# Editing a helical minibinder against an MD-2-related lipid-recognition protein

A loop tyrosine, set between an alanine and a proline and just downstream of two arginines, is the most distinctive residue of this binding site. It belongs to the target, an MD-2-related lipid-recognition domain-containing protein from Entelegynae.

Target sequence: MFSAVILSTILMSQAWALKYTDCGSKTGKILNVQVTGCEETDVCEFKRGEKYNYDVSFESLKDTETLKTVIHGIIGGVALPFPVQNPNACEHSAIECPLQSGQTYNYGYEIEVRRAYPALQANVKWELKDDNNEDVVCVLIPVKVV

Starting binder sequence: DEEEERKRKMLEDAQYMKNIQESIERLKKEAKKSKDAKEIKKKIRLLESTLKIMAKNFYEEYIASQ

Backbone model:
């Protein structure tokens, strides 16, 4: 009984080993980042035609009335804006705005990998921007589209 | 409703290809002003190849939806 419980706990802890880079979180502090199927890899594999969930937990370090989602695909060092359906993070997530300094929030976004996308390696940059267009969070995730 | 969703997704794909084209145009202007444009030209070639592949895949999906 103890061995099974211990193994389960260890496996769940290992499932949080996503490799990401904090690319300039200024008015927030990243606590946890998860992407479906990327728990054990240095590079997230995104299969064309599939959907993946991105989740970030963070502490806000400043009050802000609004929160905006901005996503870029970085190919060969060139940042390319992705269209975001409803960039208002307050409307289609579990986040209740305004954000208060010192509070913890979870933001989730569903990524659809379009069949039109080419098979290549890129970085995905996920930003949540405050009232002053400063990054509450900035997360950079290496991705391989297959 | 499913047809509307499909059209919306295809418009998003087209917008993304437009974003790539605009980035190519910006890099071409930057390369003309740069004394060392080799790295900029490599980025341009990568994005042009990417755009060609995406345009082909997009066209094939469009034809299949007719």
């Amino acid at each position: 009984m103890f061995s099974a419980v211990i193994l389960s706990t260890i496996l769940m802890s290992q499932a949080w080993a996503l490799k990401y880079t904090d690319c300039g979180s200024k008015t927030g502090k990243i606590l946890n980042v998860q992407v479906t199927g990327c728990e054990e890899t240095d590079v997230c594999e995104f299969k064309r035609g599939e959907k993946y969930n991105y989740d970030v937990s963070f502490e806000s370090l400043k009050d802000t009335e609004t929160l905006k989602t901005v996503i870029h695909g970085i190919i060969g060092g060139v940042a390319l804006p992705f269209p975001v359906q409803n960039p208002n993070a307050c409307e289609h997530s579990a986040i209740e705005c305004p954000l208060q300094s010192g509070q913890t929030y979870n933001y989730g976004y569903e990524i659809e990998v379009r069949r039109a996308y080419p098979a290549l390696q890129a970085n995905v940059k996920w930003e949540l921007k405050d009232d002053n267009n400063e990054d509450v969070v900035c997360v950079l995730i290496p991705v391989k589209v297959v | 409703d499913e047809e509307e969703e499909r059209k919306r997704k295809m418009l998003e794909d087209a917008q993304y290809m437009k974003n790539i084209q605009e980035s190519i145009e910006r890099l071409k202007k930057e390369a003309k002003k740069s004394k060392d444009a080799k790295e900029i030209k490599k980025k341009i070639r990568l994005l042009e190849s990417t755009l060609k592949i995406m345009a082909k895949n997009f066209y094939e999906e469009y034809i299949a939806s007719q």

The 66-residue binder meets the target with two helices. Each round makes one edit to the parent sequence, meaning the best design so far. All structures and binding outcomes here come from computed models of the complex, and none is measured.

Round 1. I44V shortens the binder's Ile44, a helix 2 residue with no consistent target contact. The edit is predicted to be harmless. Valine makes no lasting contact either, so the missing methyl group probably matters little to the interface. The parent sequence stays as it is.

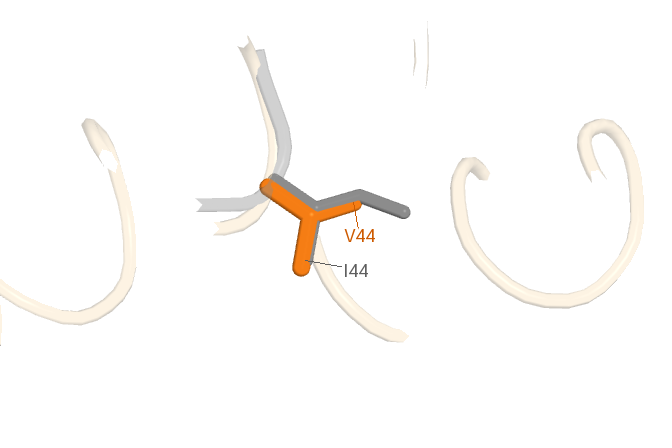
Close-up of I44V, with the old side chain gray and the new one orange; target residues, blue when drawn, are too distant to appear. In every panel, a dashed line is a polar contact in that particular model; a bond that most other predictions lack is treated as absent in the text.

Round 2. L46Y puts tyrosine in place of Leu46, which rests against the target's Ile75 from helix 2. Affinity is expected to stay about the same. The ring keeps that contact and reaches target Gly76, while binder Glu61 meets target Arg115. The added contacts bring no evident benefit, and leucine is retained.

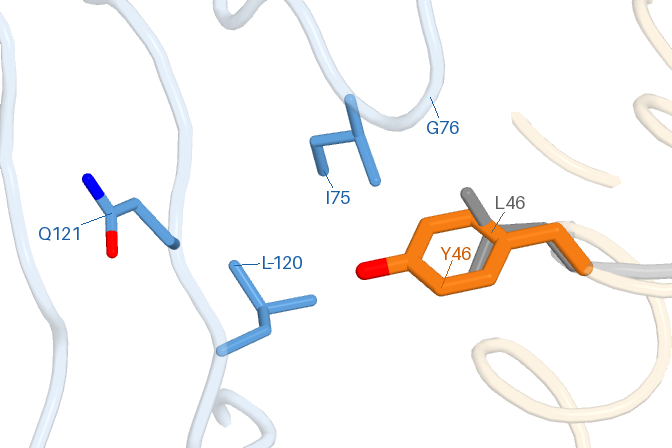
L46Y beside target Ile75, Gly76, Leu120 and Gln121.

Round 3. I53Y replaces Ile53 of helix 2, which lies against the target's Pro118. The prediction is for little change in binding. Tyrosine touches target Tyr117 as well as Pro118 and hydrogen-bonds to target Arg48. That bond may only repay the cost of taking both polar groups away from water. Isoleucine stays.

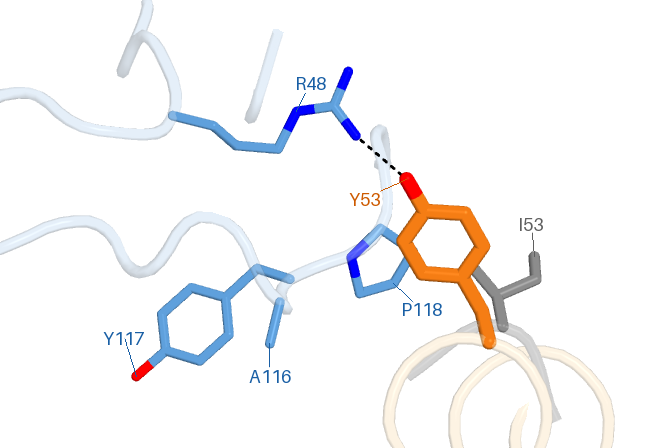
I53Y with target Arg48, Ala116, Tyr117 and Pro118.

Round 4. N57D turns an amide into a carboxylate at Asn57, a helix 2 residue that touches the target's Ala116 and hydrogen-bonds to its backbone. This is expected to reduce affinity. Aspartate only grazes target Arg115 and Ala116. A plausible reason is that a charged group, costly to strip of water, settles poorly against this stretch of loop. The edit is dropped.

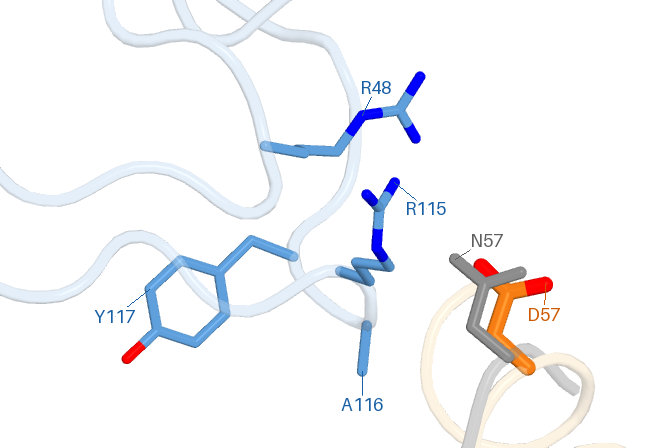
N57D with target Arg48, Arg115, Ala116 and Tyr117.

Round 5. I20V trims Ile20, which contacts the target's Leu80 from helix 1. The effect on binding is predicted to be neutral. Valine still reaches Leu80. Elsewhere, some packing against target Pro81, Pro83 and Tyr117 is lost, while binder Asn57 gains a hydrogen bond to the Tyr117 backbone. These shifts may offset one another, and the parent sequence is unchanged.

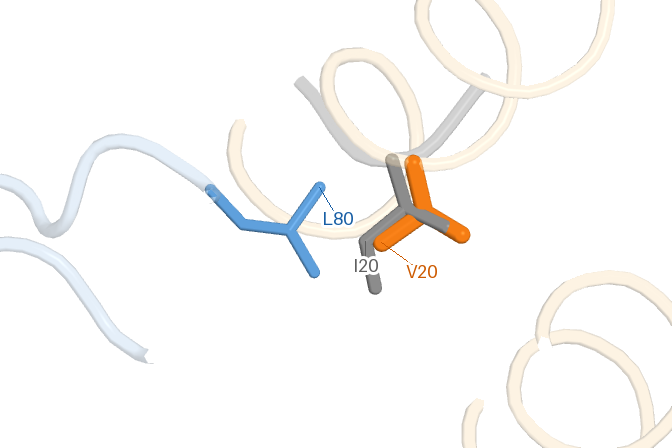
I20V next to target Leu80.

Round 6. N57T substitutes threonine for the binder's Asn57, with its packing and backbone hydrogen bond at target Ala116. It is predicted to be harmless. Threonine loses the bond but stays against Ala116; binder Glu61 meets target Arg115, and binder Ile53 leaves target Pro118. Set beside aspartate, this suggests that an uncharged, close-fitting side chain matters more than that hydrogen bond. Asparagine remains.

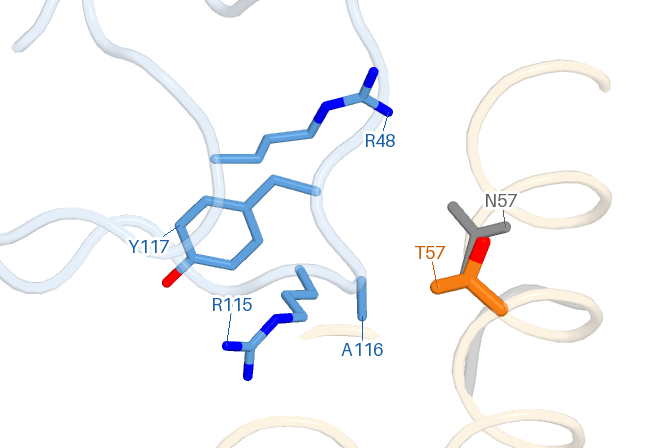
N57T with target Arg48, Arg115, Ala116 and Tyr117.

Round 7. K43L removes the charge of Lys43, a helix 2 residue lying along the target's Val78. The edit is predicted to diminish binding. Leucine keeps Val78 and adds target Gly76, so the contacts do not explain the loss. Lysine, which can pack with its carbon chain while its tip stays in water, is kept.

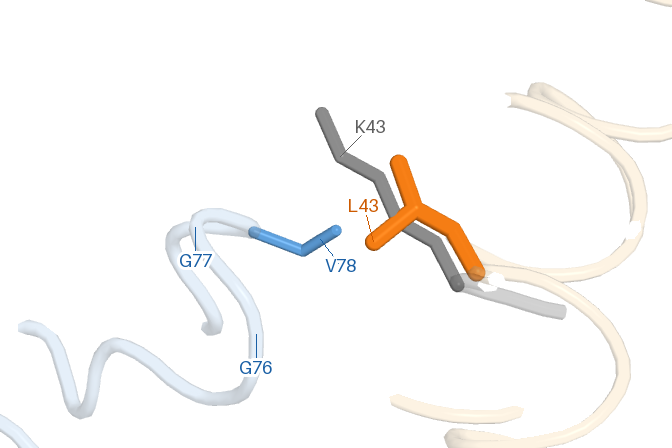
K43L near target Gly76, Gly77 and Val78.

Round 8. Q15T places a shorter, branched residue at Gln15 of helix 1, which touches the target's Pro83. No appreciable change in affinity is expected. Threonine touches the same proline, apparently serving as well as glutamine, and is not carried forward.

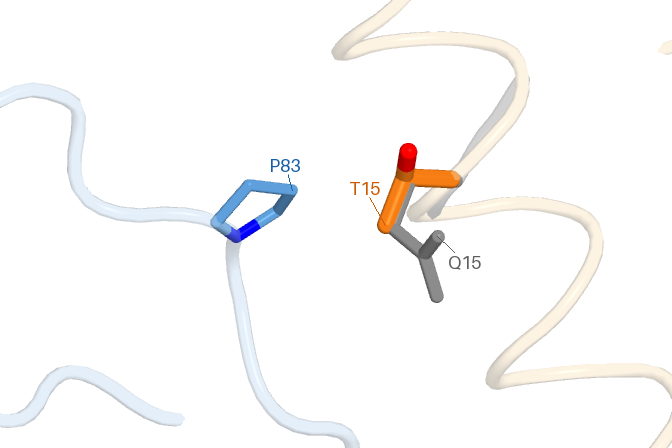
Q15T beside target Pro83.

Round 9. E12W exchanges Glu12, another helix 1 neighbor of target Pro83, for tryptophan. Predicted binding holds level. The indole ring contacts both Pro83 and target Gln85, but spreading toward a polar glutamine probably buries little extra hydrophobic surface. The parent sequence keeps glutamate.

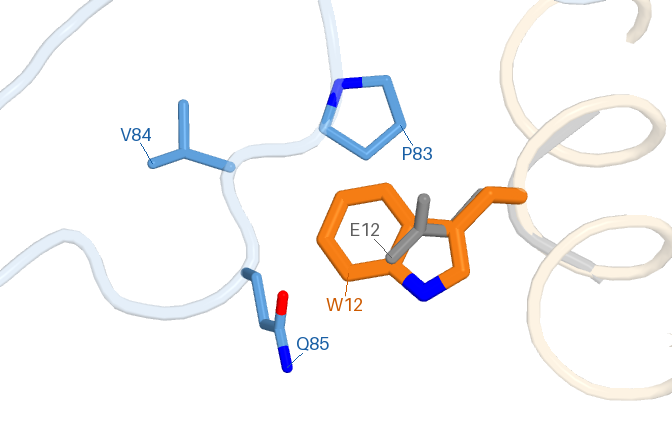
E12W with target Pro83, Val84 and Gln85.

Round 10. S23D introduces a negative charge at Ser23 of helix 1, which only brushes the target's Val78, Ala79 and Leu80. The edit is predicted to be very harmful. The variant cannot be placed reliably on the target, so its contacts are unknown. A carboxylate beside this nonpolar strand may be hard for the current parent sequence to accommodate, though that is conjecture. Serine stays.

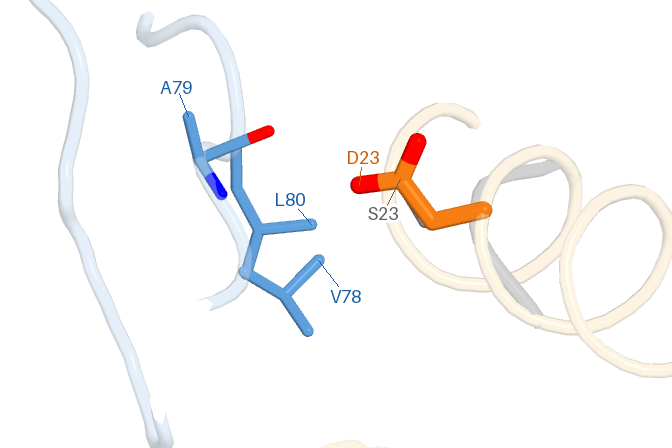
S23D laid onto the earlier design's pose, with target Val78, Ala79 and Leu80.

Round 11. E3K reverses the charge of Glu3, near the start of helix 1 and without any persistent target contact. Affinity is expected to be essentially unaffected. Lysine likewise finds no partner, presumably because the position lies outside the interface, and the edit is set aside.

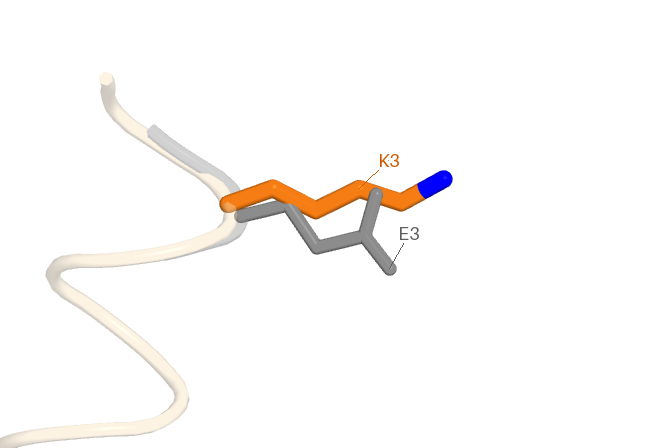
E3K, with no target residue near enough to draw.

Round 12. I20F installs an aromatic ring at the binder's Ile20, the neighbor of target Leu80. This is expected to enhance affinity. Phenylalanine contacts both Leu80 and target Ile75. Binder Asn57 gains a hydrogen bond to the target's Tyr117 backbone and binder Glu61 meets target Arg115, while binder Gln15 and Met54 release target Pro83 and Tyr117, respectively. Since isoleucine and valine reach only Leu80 and fare alike, bridging to Ile75 is the likely advantage. I20F enters the parent sequence.

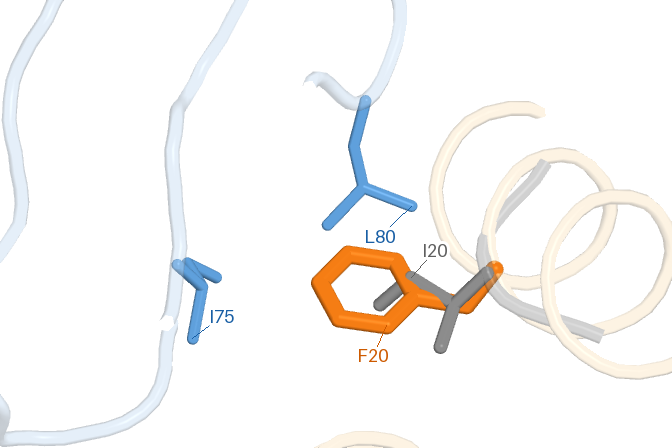
I20F with target Ile75 and Leu80.

Round 13. L27F enlarges Leu27 of helix 1, which makes only glancing contact with the target's Val78. The change is predicted to diminish binding. The ring settles on Val78 and binder Glu61 forms a salt bridge with target Arg114, but binder Tyr16 and Asn19 lose their hold on target Pro81, including the hydrogen bond from Asn19. The extra bulk may lever helix 1 away from that strand. Leucine is retained.

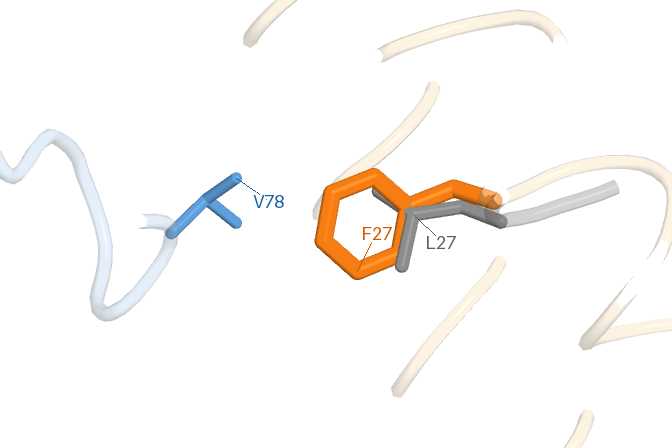
L27F beside target Val78.

Round 14. Y16L replaces Tyr16 of helix 1, whose ring sits among the target's Pro81, Phe82, Pro83 and Tyr117. The edit is predicted to be helpful. Leucine gives up Pro81 but keeps the rest, while binder Arg8 and Gln15 regain packing against target Gln85 and Pro83, respectively. A smaller, wholly nonpolar side chain may fit better among these rings and let the helix settle. The parent sequence now carries Y16L and I20F.

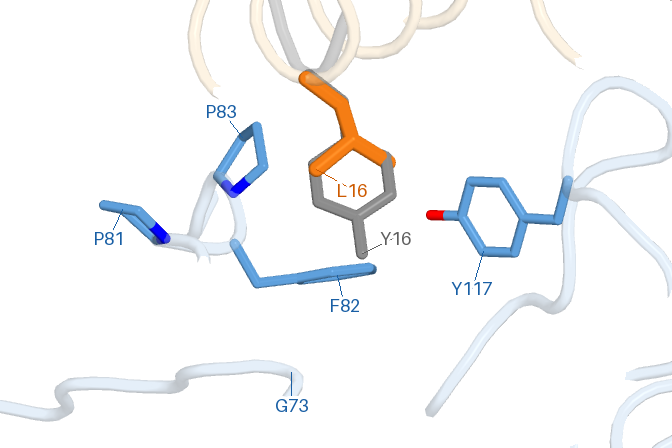
Y16L with target Pro81, Phe82, Pro83 and Tyr117.

Round 15. K9L alters Lys9 of helix 1, which lies against the target's Glu112 and Arg114, forms a salt bridge with Glu112, and sits near the positive charges of target Lys51 and Arg114. The predicted effect is neutral. Leucine preserves the packing without the charge, so losing the attraction may be balanced by relief from repulsion. Lysine stays.

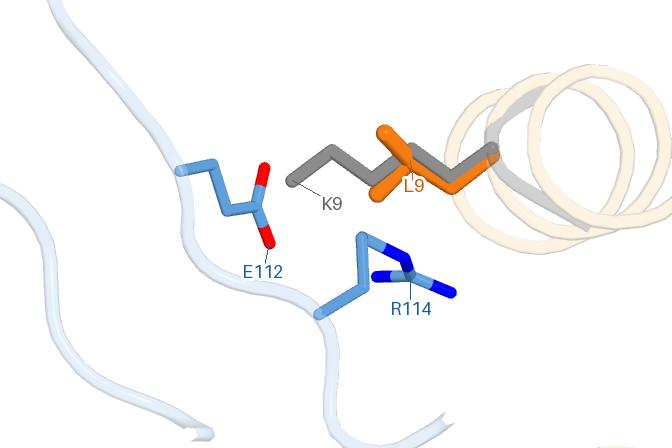
K9L near target Glu112 and Arg114.

Round 16. T50V swaps a hydroxyl for a methyl group at Thr50, which touches the target's Pro118 from helix 2. This is predicted to be harmless. Valine holds Pro118 and also reaches target Leu120. The similar shapes of the two side chains may count for more than their polarity, and threonine remains.

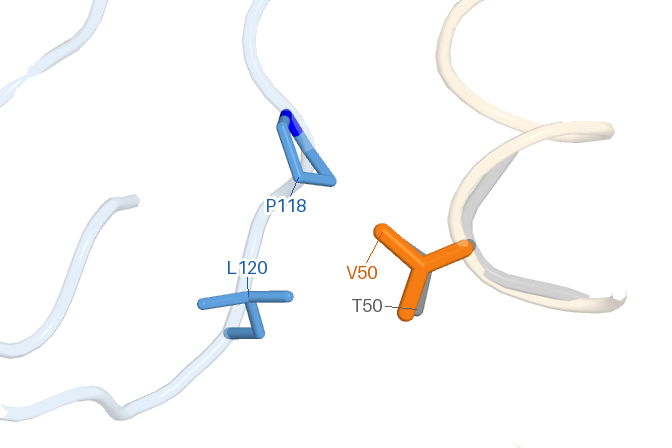
T50V with target Pro118 and Leu120.

Round 17. S23D is now made in the parent sequence containing Leu16 and Phe20, where Ser23 still only skims the target's Val78, Ala79 and Leu80. Affinity is expected to remain about the same. Aspartate rests against Leu80. Binder Lys9 and Glu12 gain polar contacts with target Arg114, which also comes near the like-charged binder Arg8; Glu12 leaves target Pro83, and binder Asn57 loses its hydrogen bond to target Ala116. The contrast with round 10 suggests that a better anchored helix can tolerate the charge, though neither intervening edit can be credited alone. Serine is kept.

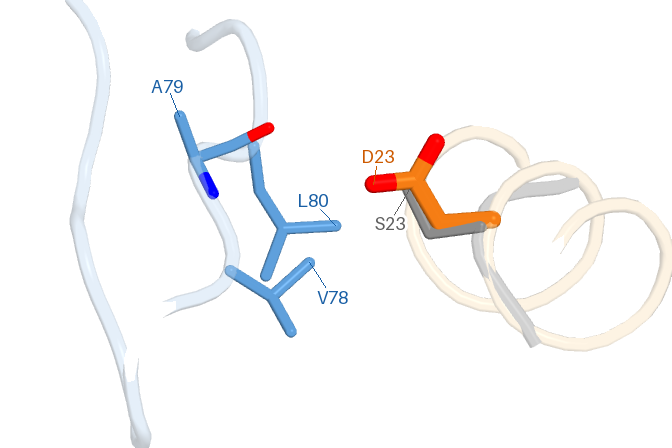
S23D beside target Val78, Ala79 and Leu80.

Round 18. M54F replaces the flexible Met54 of helix 2, which at this stage contacts only the target's Pro118. The edit is predicted to boost binding. Phenylalanine lies across target Ala116, Tyr117 and Pro118. On helix 1, Lys9 gains a backbone hydrogen bond with target Arg114, and Glu12 a salt bridge to the same residue. A flat, rigid ring probably covers this loop more fully than methionine and loses less freedom in doing so. M54F joins the parent sequence.

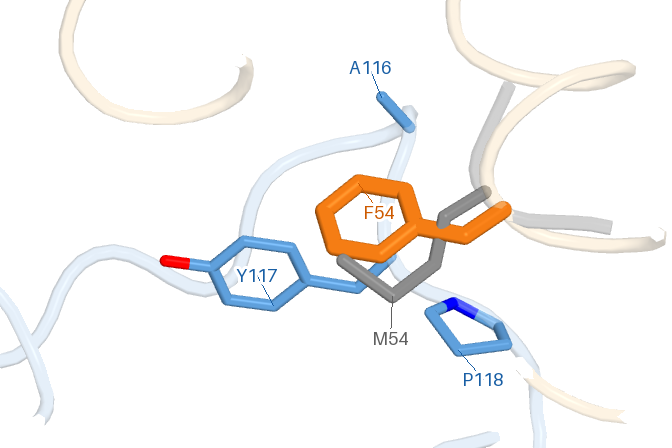
M54F with target Ala116, Tyr117 and Pro118.

The best design overall combines Y16L, I20F and M54F. Its interface is modelled with confidence, and it is predicted to bind far better than the starting design.

Final binder sequence: DEEEERKRKMLEDAQLMKNFQESIERLKKEAKKSKDAKEIKKKIRLLESTLKIFAKNFYEEYIASQ

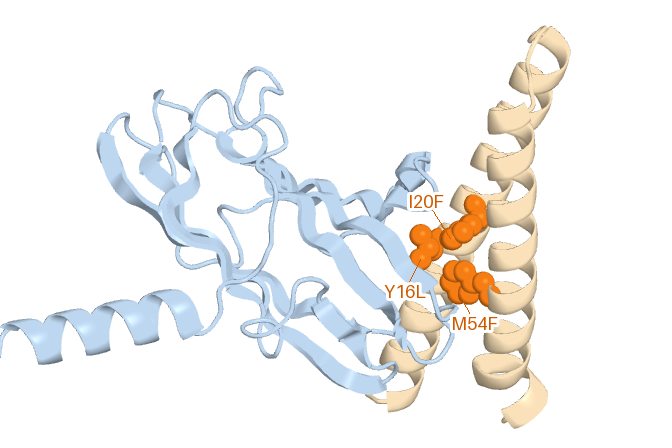
The whole final complex, with the target pale blue, the binder pale orange and the side chains that differ from the start as orange spheres.

For this target, the predictions favor a nonpolar core with each side chain sized to its place: leucine at binder position 16 against target Phe82, Pro83 and Tyr117, phenylalanine at 20 spanning target Ile75 and Leu80, and phenylalanine at 54 across target Ala116 to Pro118. Binder Leu46 and Leu47 add packing around target Ile75. Around this core, binder Asn19 and Asn57 hydrogen-bond to the target backbone, Lys9 pairs with target Glu112, Glu12 and Asp13 with target Arg114, and Glu61 with target Arg115.

The predictions disfavor aspartate at binder position 57, where uncharged asparagine or threonine serves, as well as phenylalanine at 27 and leucine in place of Lys43. Aspartate at 23 is harmless at best and can be very harmful, depending on the surrounding sequence. Larger rings at 12, 46 and 53 add contacts without a predicted gain, so touching more of the target is not enough to make a better design.